# Side-chain swaps in a minibinder against Arabidopsis At4g26485

The target is At4g26485, an uncharacterized protein from Arabidopsis thaliana; the sequence used may represent one domain. Its binding site consists largely of loops that mix aromatic, aliphatic and charged side chains.

Target sequence: MEISEKWIRHYSSTHKILLVGEGNFSFSLCLASAFGSAMNITATSLDSEDELSIKYMDAVDNINILKRYGCDIQHEVDVHTMSFDNSLSLQRYDRIVFNFPHAGSRFFGRELSSRAIESHKELVRGFLENAKEMLEEDGEIHITHKTTYPFSDWGIKKLGKGEGLKLLKKSKFELSHYPGYITKRGSGGRRSDDYFPVGECSTYMFTQS

Starting design, a helical minibinder of 67 residues: MLTKKEFEQLIRNIDWMIKFADDPEELIAEIREMLDEHKEEGKLDDEFYDKAMQMVAEAEEEWEEEQ

Structure prediction before any mutation:
């Protein structure tokens, strides 16, 4: 049976896709819905299954739908060590995606301090260091991040260059291009499942040099 | 010195962060320290600094009234 290729923005149903740092798994579900399948999608979260059920009302339901689409779901995946994780490192990916990297905090909203900025930059650096080892030939690493001041000071392009990666493209991110994607705070407190407005953002797309 | 656009972005981000904070008291203290640092580094002139500090004070007052 031939299945026609489906696209949503930068992602094809034929791409082997690794999604890291999922919250409520709605981005993964959006891709799976657009493709009619998740056989090529590996969707991961730092949170345990139990933590997800506490943080997000809809995460368990979204995961169950993803599993029916054939998605590989992994919990407790740390971007700093994922390239050494046997469940992930046995294949290479055409797209490795980290939307809205966040170092975690009981006090969400501390991103303006110098210490928080450095922690977030270290998170992104660790992600890039691991992800570059997991790419297929001509694969891309995608980071979606706010482009407004002071989040612009994270220097995503510079971090990629520091890991020997080349910025292929920087594309404006529009939430409306991803039906069903709902960004949540994920703070772990009573407001963890609240909507998180993203503002002006871009997707930074890196490739091997 | 921040451009007018960068300053407006900063103010909007500060306002949003205070609004969504689980514990705004600690956040507000950190924001004031950051604004002081920006002024000392020449990123904010007196006018921008005063406007930012006023907005933070108003946000703090609104939070206190909700307690």
């Amino acid at each position: 049976m031939e299945i026609s290729e489906k696209w949503i923005r930068h992602y094809s149903s034929t791409h082997k896709i690794l999604l890291v740092g999922e919250g409520n798994f709605s981005f993964s579900l959006c891709l799976a819905s657009a493709f009619g399948s998740a056989m090529n999608i590996t969707a991961t979260s730092l949170d345990s299954e139990d933590e997800l059920s506490i943080k997000y009302m809809d995460a368990v339901d979204n995961i169950n739908i993803l599993k029916r689409y054939g998605c590989d779901i992994q919990h407790e995946v740390d971007v700093h060590t994922m390239s050494f994780d046997n469940s992930l490192s046995l294949q290479r990916y055409d797209r490795i995606v980290f939307n809205f990297p966040h170092a975690g905090s009981r006090f969400f909203g501390r991103e303006l301090s110098s210490r928080a900025i450095e922690s977030h930059k270290e998170l992104v650096r660790g992600f890039l260091e691991n992800a570059k080892e997991m790419l297929e030939e001509d694969g891309e690493i995608h980071i979606t991040h706010k482009t407004t001041y002071p989040f612009s000071d994270w220097g995503i392009k510079k971090l990629g260059k520091g890991e020997g990666l080349k910025l292929l493209k920087k594309s404006k991110f529009e939430l409306s291009h991803y039906p069903g994607y709902i960004t949540k705070r994920g703070s772990g407190g009573r407001r963890s499942d609240d909507y998180f407005p993203v503002g002006e953002c871009s997707t930074y797309m890196f490739t091997q040099s | 010195m921040l451009t007018k656009k960068e300053f407006e972005q900063l103010i909007r981000n500060i306002d949003w962060m205070i609004k969504f904070a689980d514990d705004p008291e600690e956040l507000i203290a950190e924001i004031r320290e950051m604004l002081d640092e920006h002024k000392e580094e020449g990123k904010l002139d007196d006018e921008f600094y005063d406007k930012a500090m006023q907005m933070v004070a108003e946000a703090e007052e609104e939070w206190e009234e909700e307690q």

All structures and binding outcomes here are computed predictions, with no measurements behind them. Each trial modifies the reference, meaning the best design so far, and is compared with it. In the contact descriptions, residues numbered above 100 belong to the target and the rest to the binder.

## Trial 1: positions 19 and 38

Engineered into the starting design, lysine 19 to tyrosine and histidine 38 to phenylalanine loosen predicted binding. On helix 1, Tyr19 trades a backbone hydrogen bond with target Arg191 for contacts with Lys184 and Arg185. On helix 2, Phe38 has no polar ring atoms and loses both the hydrogen bond and the packing of His38 with target Tyr149. That loss may matter, but the binder also shifts. Neither swap is kept.

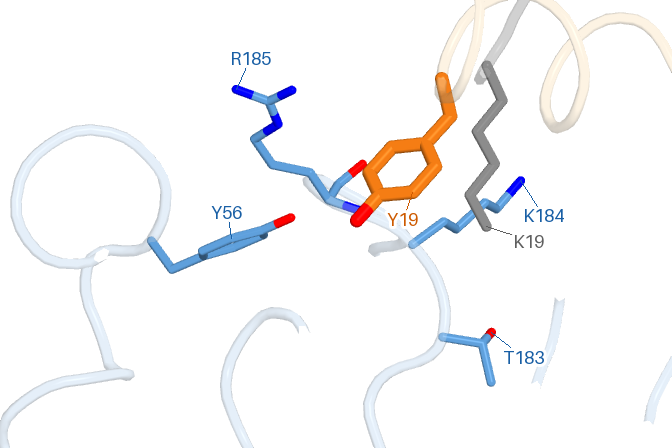
Lysine 19 to tyrosine near target Lys184 and Arg185, with the old binder overlaid on the new pose (old side chain gray, new orange, target residues blue). Here and below, any dashes link polar atoms that lie close in one sampled model; the description keeps to bonds found in a majority of the models.

## Trial 2: positions 2 and 9

The predicted effect of leucine 2 to isoleucine and glutamine 9 to threonine on binding is strongly detrimental. In the reference, both residues rest against target Tyr149, and Gln9, on helix 1, hydrogen-bonds to its backbone. Threonine may be too short to make that bond, although the variant cannot be placed reliably enough to tell.

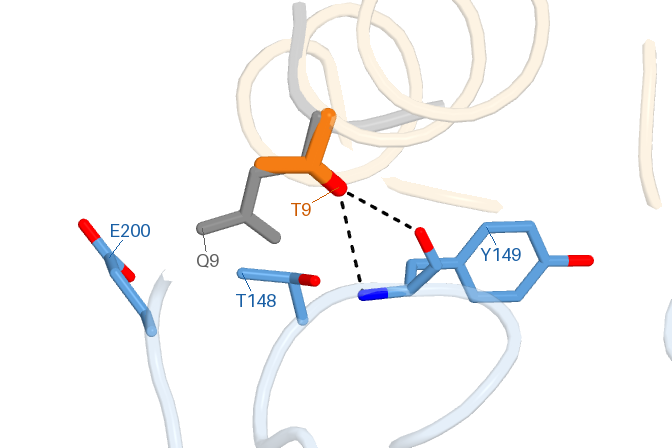
Glutamine 9 to threonine, with target Thr148, Tyr149 and Glu200.

## Trial 3: positions 13 and 22

Swapping asparagine 13 to isoleucine and aspartate 22 to tyrosine appears to impair modelled binding. Ile13 replaces hydrogen bonds to target Thr148 and Tyr149 with nonpolar contacts to Leu112, Phe151 and Pro197. In the loop after helix 1, Tyr22 gives up the salt bridge to Arg185 and lies against Gly189 and Arg190. The binder moves, and the added packing seemingly fails to repay the lost polar bonds.

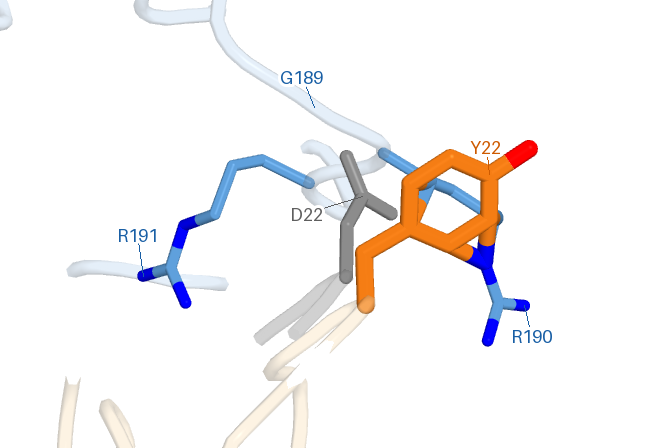
Aspartate 22 to tyrosine near target Gly189, Arg190 and Arg191, with the old binder overlaid on the new pose.

## Trial 4: positions 9 and 20

Introduced into this binder, glutamine 9 to tryptophan and phenylalanine 20 to methionine are a major setback for predicted binding. No dependable arrangement of the complex emerges. A bulky indole may not fit where Gln9 meets target Thr148 and Tyr149, but removing the Phe20 ring from Pro197 could also contribute.

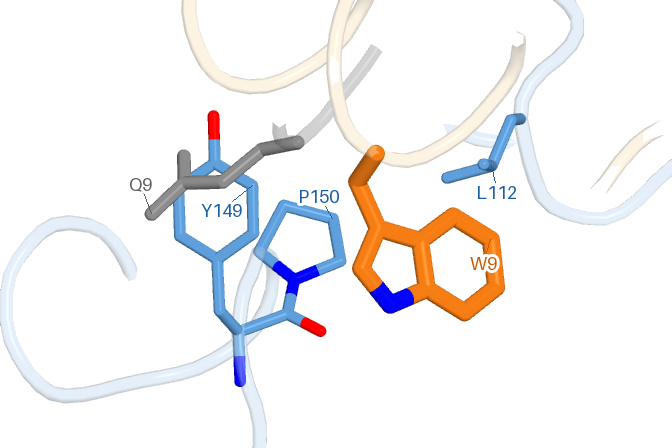
Glutamine 9 to tryptophan, with target Leu112, Tyr149 and Pro150 and the old binder overlaid on the new pose.

## Trial 5: positions 20 and 26

Built into the reference, phenylalanine 20 to isoleucine and glutamate 26 to phenylalanine weaken computed binding. Ile20 retains the backbone hydrogen bond to target Arg185 and now touches Phe108 and Gly109. On helix 2, Phe26 leans on Arg110 but cannot reproduce the salt bridge of Glu26. The lost charge pairing is a plausible cost, and the starting design remains the reference.

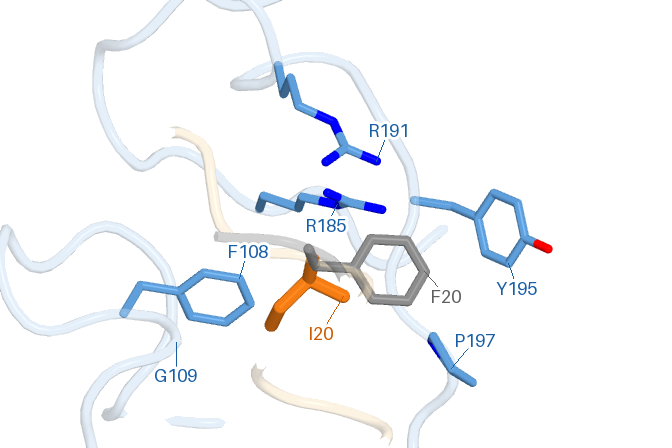
Phenylalanine 20 to isoleucine, with target Phe108, Gly109, Arg185 and Pro197.

## Trial 6: positions 6 and 27

The effect of glutamate 6 to glutamine and leucine 27 to glutamate on predicted binding is favorable. Gln6 sits against target Tyr149 as Glu6 did. On helix 2, where Leu27 simply touched Gly109, Glu27 hydrogen-bonds to the backbone of Phe108 and Gly109. A carboxylate suits a loop's exposed amide groups, which may explain the gain, although neither swap is tested alone. Both are carried forward.

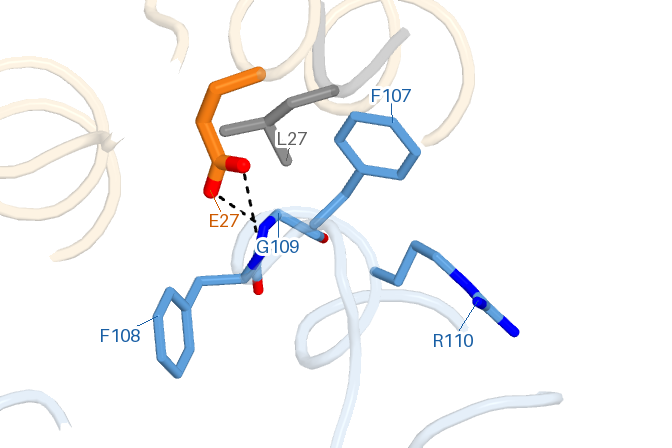
Leucine 27 to glutamate, with target Phe107, Phe108, Gly109 and Arg110.

## Trial 7: positions 22 and 27

Changing aspartate 22 to glutamate and glutamate 27 to leucine appears to impair predicted binding severely. Leu27 cannot maintain the hydrogen bonds to the target backbone. Glu22 keeps its charge but leaves Arg185 and Ser187 for Arg106 and Phe108 as the binder repositions. Disturbing both polar attachments at once may account for the size of the loss.

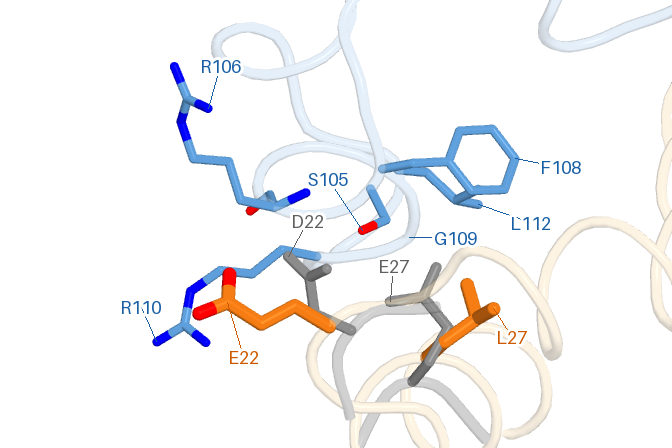
Aspartate 22 to glutamate and glutamate 27 to leucine near target Arg106, Phe108, Gly109 and Leu112, with the old binder overlaid on the new pose.

## Trial 8: positions 16 and 20

Introduced together, tryptophan 16 to methionine and phenylalanine 20 to tyrosine are neutral for modelled binding. The smaller Met16 still reaches target Pro197 but no longer Gly199. Tyr20 adds contact with Phe196 and a backbone hydrogen bond to Arg191. This end of helix 1 seems to accommodate different packing arrangements, and the reference stands.

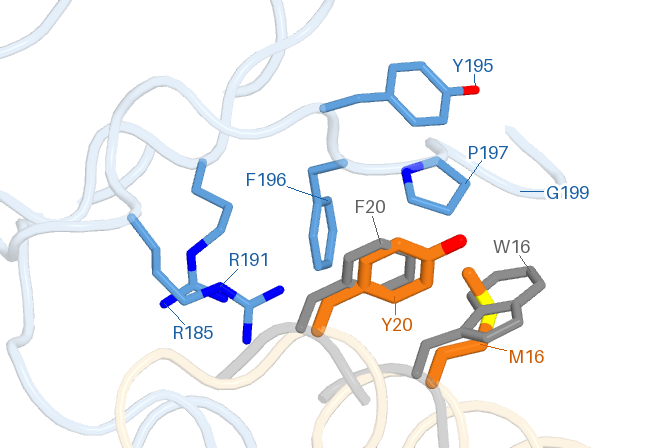
Tryptophan 16 to methionine and phenylalanine 20 to tyrosine, with target Arg191, Phe196, Pro197 and Gly199.

## Trial 9: positions 9 and 20

Engineered into the reference, glutamine 9 to glutamate and phenylalanine 20 to isoleucine preserve predicted binding. Glu9 has nearly the shape of glutamine and retains its contacts with target Thr148 and Tyr149, though it lies near the like-charged Glu200. Ile20 meets Phe196 in a shifted complex, where new packing by Trp16 may offset the loss of the Asp22 salt bridge. Neither swap is retained.

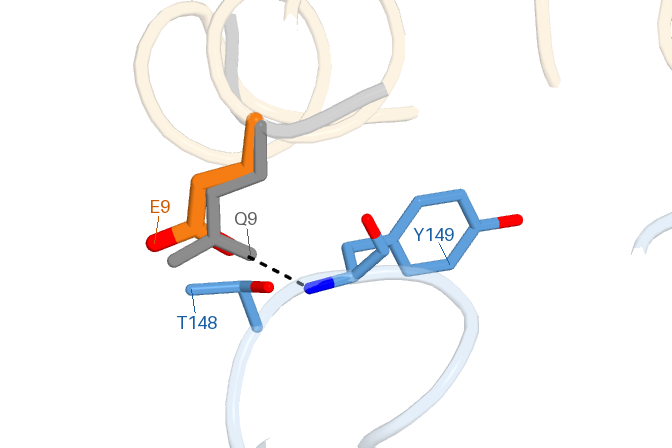
Glutamine 9 to glutamate, with target Thr148 and Tyr149.

## Trial 10: positions 13 and 17

The computed effect of asparagine 13 to valine and methionine 17 to arginine on binding is highly detrimental. Valine cannot form the hydrogen bonds of Asn13 to target Thr148 and Tyr149, and arginine brings a charge to where Met17 meets Leu112 and Phe151. Either could be disruptive, but the variant's placement is too uncertain to interpret.

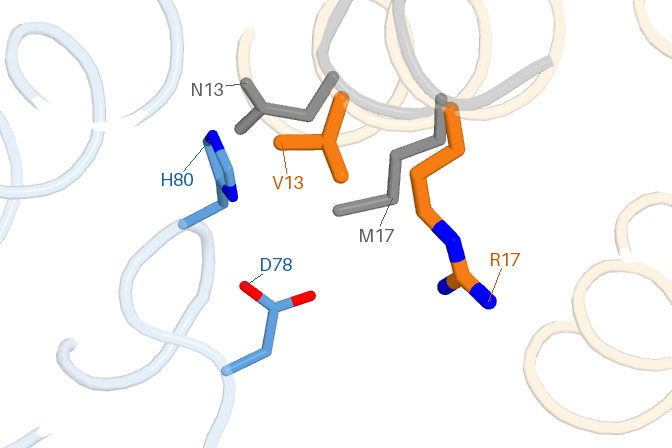
Asparagine 13 to valine and methionine 17 to arginine, with target Asp78 and His80 and the old binder overlaid on the new pose.

## Trial 11: positions 13 and 38

Swapping asparagine 13 to glutamine and histidine 38 to tyrosine appears to improve predicted binding. Longer by one methylene, Gln13 exchanges hydrogen bonds with target Thr148 and Tyr149 for one with Lys146, and lies against Leu112 and Phe151. Tyr38 stays against Tyr149 while touching Leu112 and hydrogen-bonding to its backbone. Its hydroxyl may supply what Phe38 lacked in trial 1, though the two swaps' contributions cannot be separated. Both enter the reference.

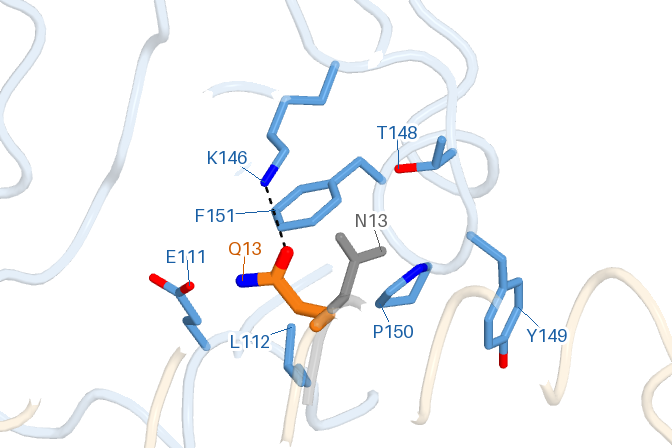
Asparagine 13 to glutamine, with target Leu112, Lys146, Thr148, Tyr149 and Phe151.

## Trial 12: positions 30 and 43

Introduced into this binder, glutamate 30 to aspartate and lysine 43 to aspartate are a large setback for expected binding. In the reference, Glu30 on helix 2 forms a salt bridge with target Arg110, and Lys43 in the following loop hydrogen-bonds to Ser114. Shortening both side chains and reversing one charge may break these links; the variant yields no trustworthy complex to confirm this.

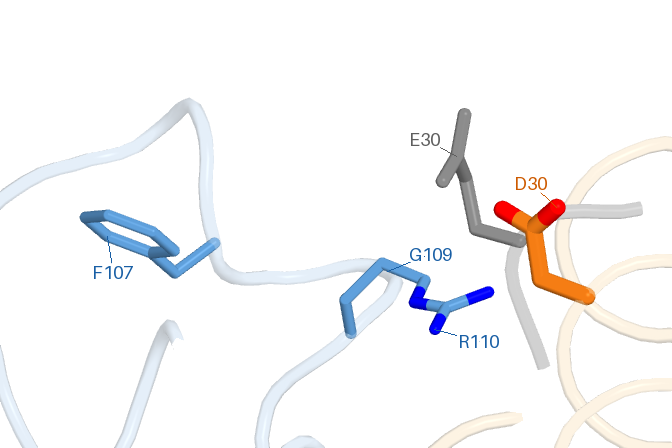
Glutamate 30 to aspartate, with target Phe107, Gly109 and Arg110.

## Trial 13: positions 17 and 47

Built into the reference, methionine 17 to alanine and glutamate 47 to aspartate loosen modelled binding. Ala17 touches target Phe108 in place of Gly109 and Leu112, while Gln13 loses its bond to Lys146 and Tyr38 its packing against Leu112. Position 47, on helix 3, makes no lasting target contact in either form, so the lost bulk at 17 is the likelier, though unproven, cause.

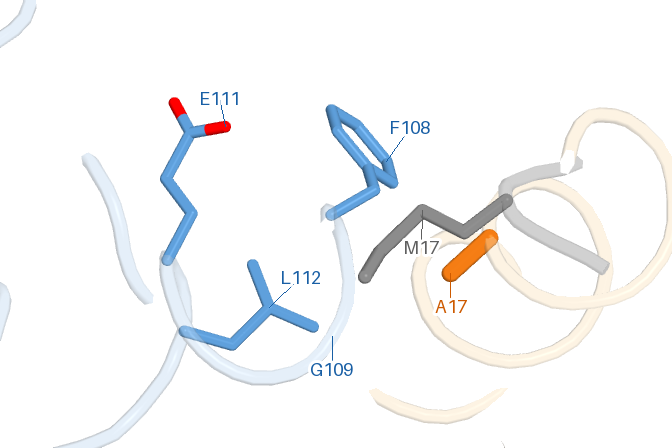
Methionine 17 to alanine, with target Phe108, Gly109, Glu111 and Leu112.

## Trial 14: positions 16 and 57

The effect of tryptophan 16 to glutamate and alanine 57 to aspartate on predicted binding is neutral. Glu16 only grazes target Lys146 and Pro197, whereas Trp16 rested on Phe196 and Pro197. Position 57, on helix 3, stays outside the interface. Either the indole contributes little, or new salt bridges from Glu26 and Glu30 to Arg106 compensate. The reference is unchanged.

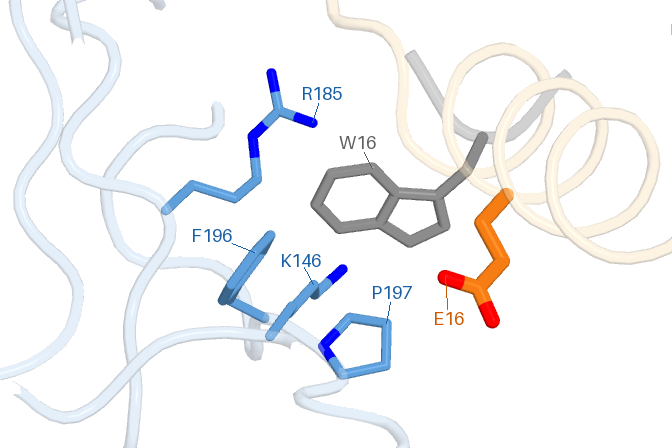
Tryptophan 16 to glutamate, with target Lys146, Phe196 and Pro197.

## Trial 15: positions 9 and 16

Changing glutamine 9 to methionine and tryptophan 16 to valine appears to impair computed binding greatly. The binder's position becomes uncertain. Methionine resembles glutamine in length but lacks the polar end that bonds to the backbone of target Tyr149, suggesting that reach alone is insufficient. Valine, a poor helix former, may add to the damage.

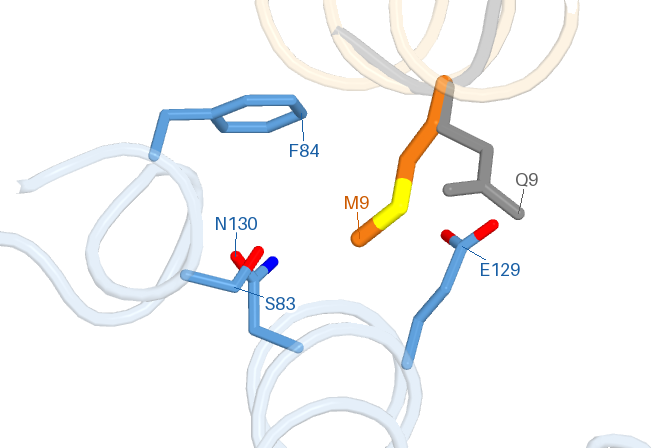
Glutamine 9 to methionine, with target Ser83, Phe84, Glu129 and Asn130 and the old binder overlaid on the new pose.

## Trial 16: positions 9 and 20

Introduced together, glutamine 9 to glutamate and phenylalanine 20 to lysine are a neutral change for predicted binding. Glu9 again holds the hydrogen bond to the backbone of target Tyr149. Phe20 has no persistent contact in this reference and Lys20 merely brushes Arg191 and Asp194, so little seems to be at stake there. The swaps are not adopted.

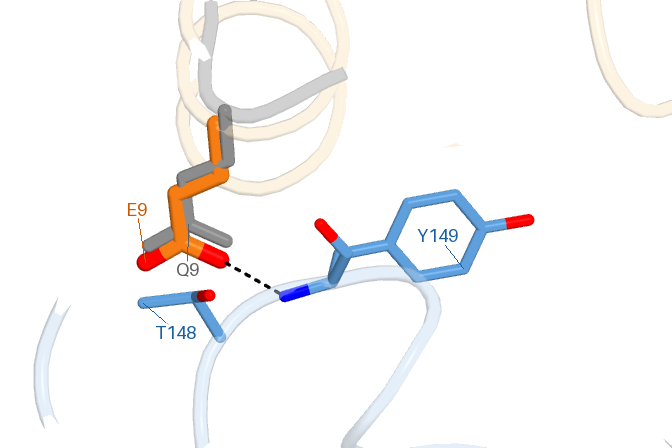
Glutamine 9 to glutamate beside target Thr148 and Tyr149.

## Trial 17: positions 20 and 22

Engineered into the reference, phenylalanine 20 to histidine and aspartate 22 to leucine preserve modelled binding. His20 skims target Phe108 and Asp193, and Leu22 makes only glancing contact around Arg185. In this reference Asp22 touches just Gly189, without its earlier salt bridge, which may explain why its charge is now dispensable. Neither swap is carried forward.

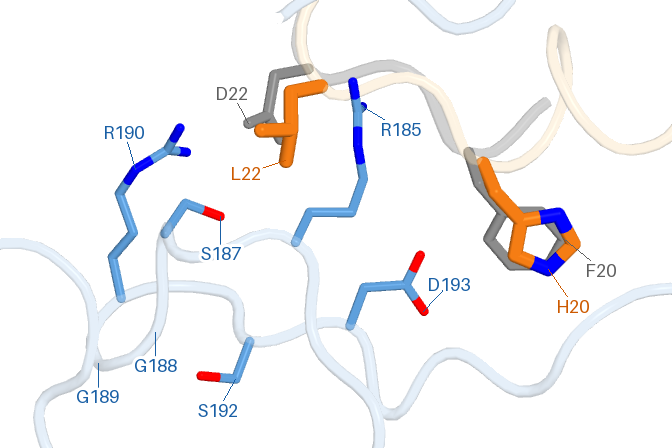
Phenylalanine 20 to histidine and aspartate 22 to leucine, with target Arg185, Ser187, Arg190 and Asp193.

## Trial 18: positions 16 and 34

The predicted effect of tryptophan 16 to methionine and methionine 34 to valine on binding is slightly favorable. Met16 contacts target Tyr195 instead of Phe196 and Pro197. On helix 2, the compact Val34 keeps Leu112 and Ser113 and adds Arg110. Since Met16 belonged to a neutral pair in trial 8, a closer fit at 34 is a possible explanation, but it is not isolated. Both swaps are kept.

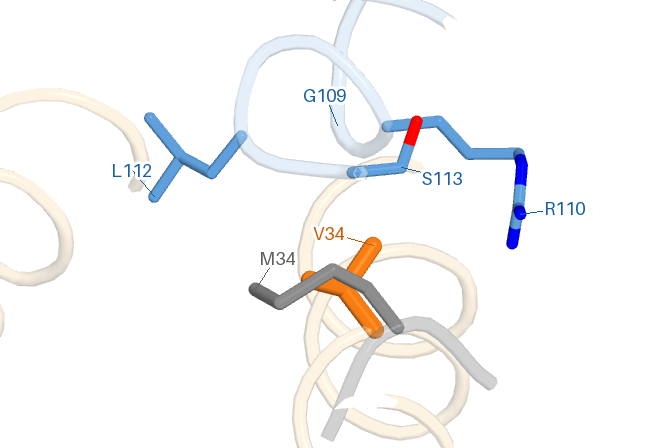
Methionine 34 to valine, with target Arg110, Leu112 and Ser113.

## Trial 19: positions 9 and 20

Swapping glutamine 9 to glutamate and phenylalanine 20 to tyrosine appears to have no appreciable effect on predicted binding. Glu9 reproduces the contacts of glutamine. Tyr20 leaves target Tyr195 for Phe196 and Pro197, and its backbone hydrogen-bonds to Arg185 and Arg191. These additions bring no clear gain, perhaps because Gln13 loses touch with Leu112. The reference stands.

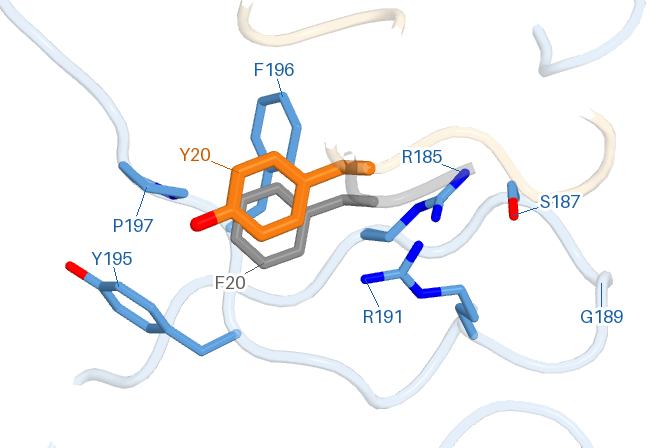
Phenylalanine 20 to tyrosine, with target Arg185, Arg191, Tyr195, Phe196 and Pro197.

## The final design

The best design comes from trial 18 and is predicted to bind far better than the start. It carries glutamate 6 to glutamine, asparagine 13 to glutamine, tryptophan 16 to methionine, leucine 27 to glutamate, methionine 34 to valine and histidine 38 to tyrosine.

Final sequence: MLTKKQFEQLIRQIDMMIKFADDPEEEIAEIREVLDEYKEEGKLDDEFYDKAMQMVAEAEEEWEEEQ

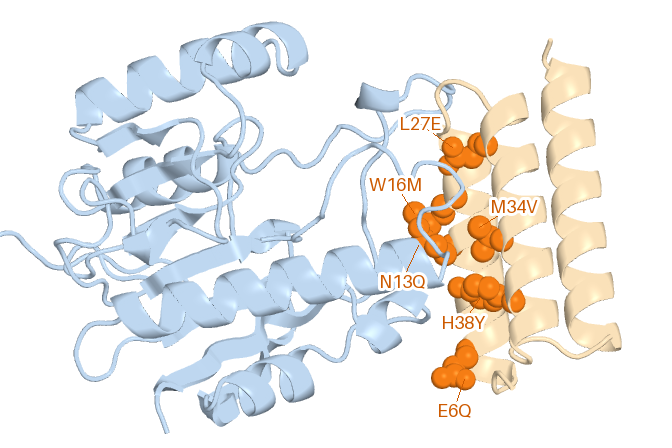
The final complex, with the target pale blue, the binder pale orange and side chains that differ from the start as orange spheres.

## What the target wants from a binder

The predictions favor a binder that surrounds target Tyr149 and Leu112 and hydrogen-bonds to the neighboring loop backbone. On helix 1, this means glutamine or glutamate at 9, glutamine at 13 to reach Lys146, and a long nonpolar side chain such as methionine at 17. On helix 2, they favor glutamates at 27 and 30 facing target Gly109 and Arg110, a nonpolar residue such as valine at 34, and tyrosine at 38 bridging Leu112 and Tyr149. Binder positions 16 and 20 accept varied chemistry.

Because all swaps are paired, these preferences remain inferences. The predictions argue against threonine or hydrophobic residues at 9, branched nonpolar residues at 13, alanine or arginine at 17, and phenylalanine at 38. They also disfavor shortening the helix 2 glutamates at the interface or replacing them with hydrophobic residues, even where new packing results.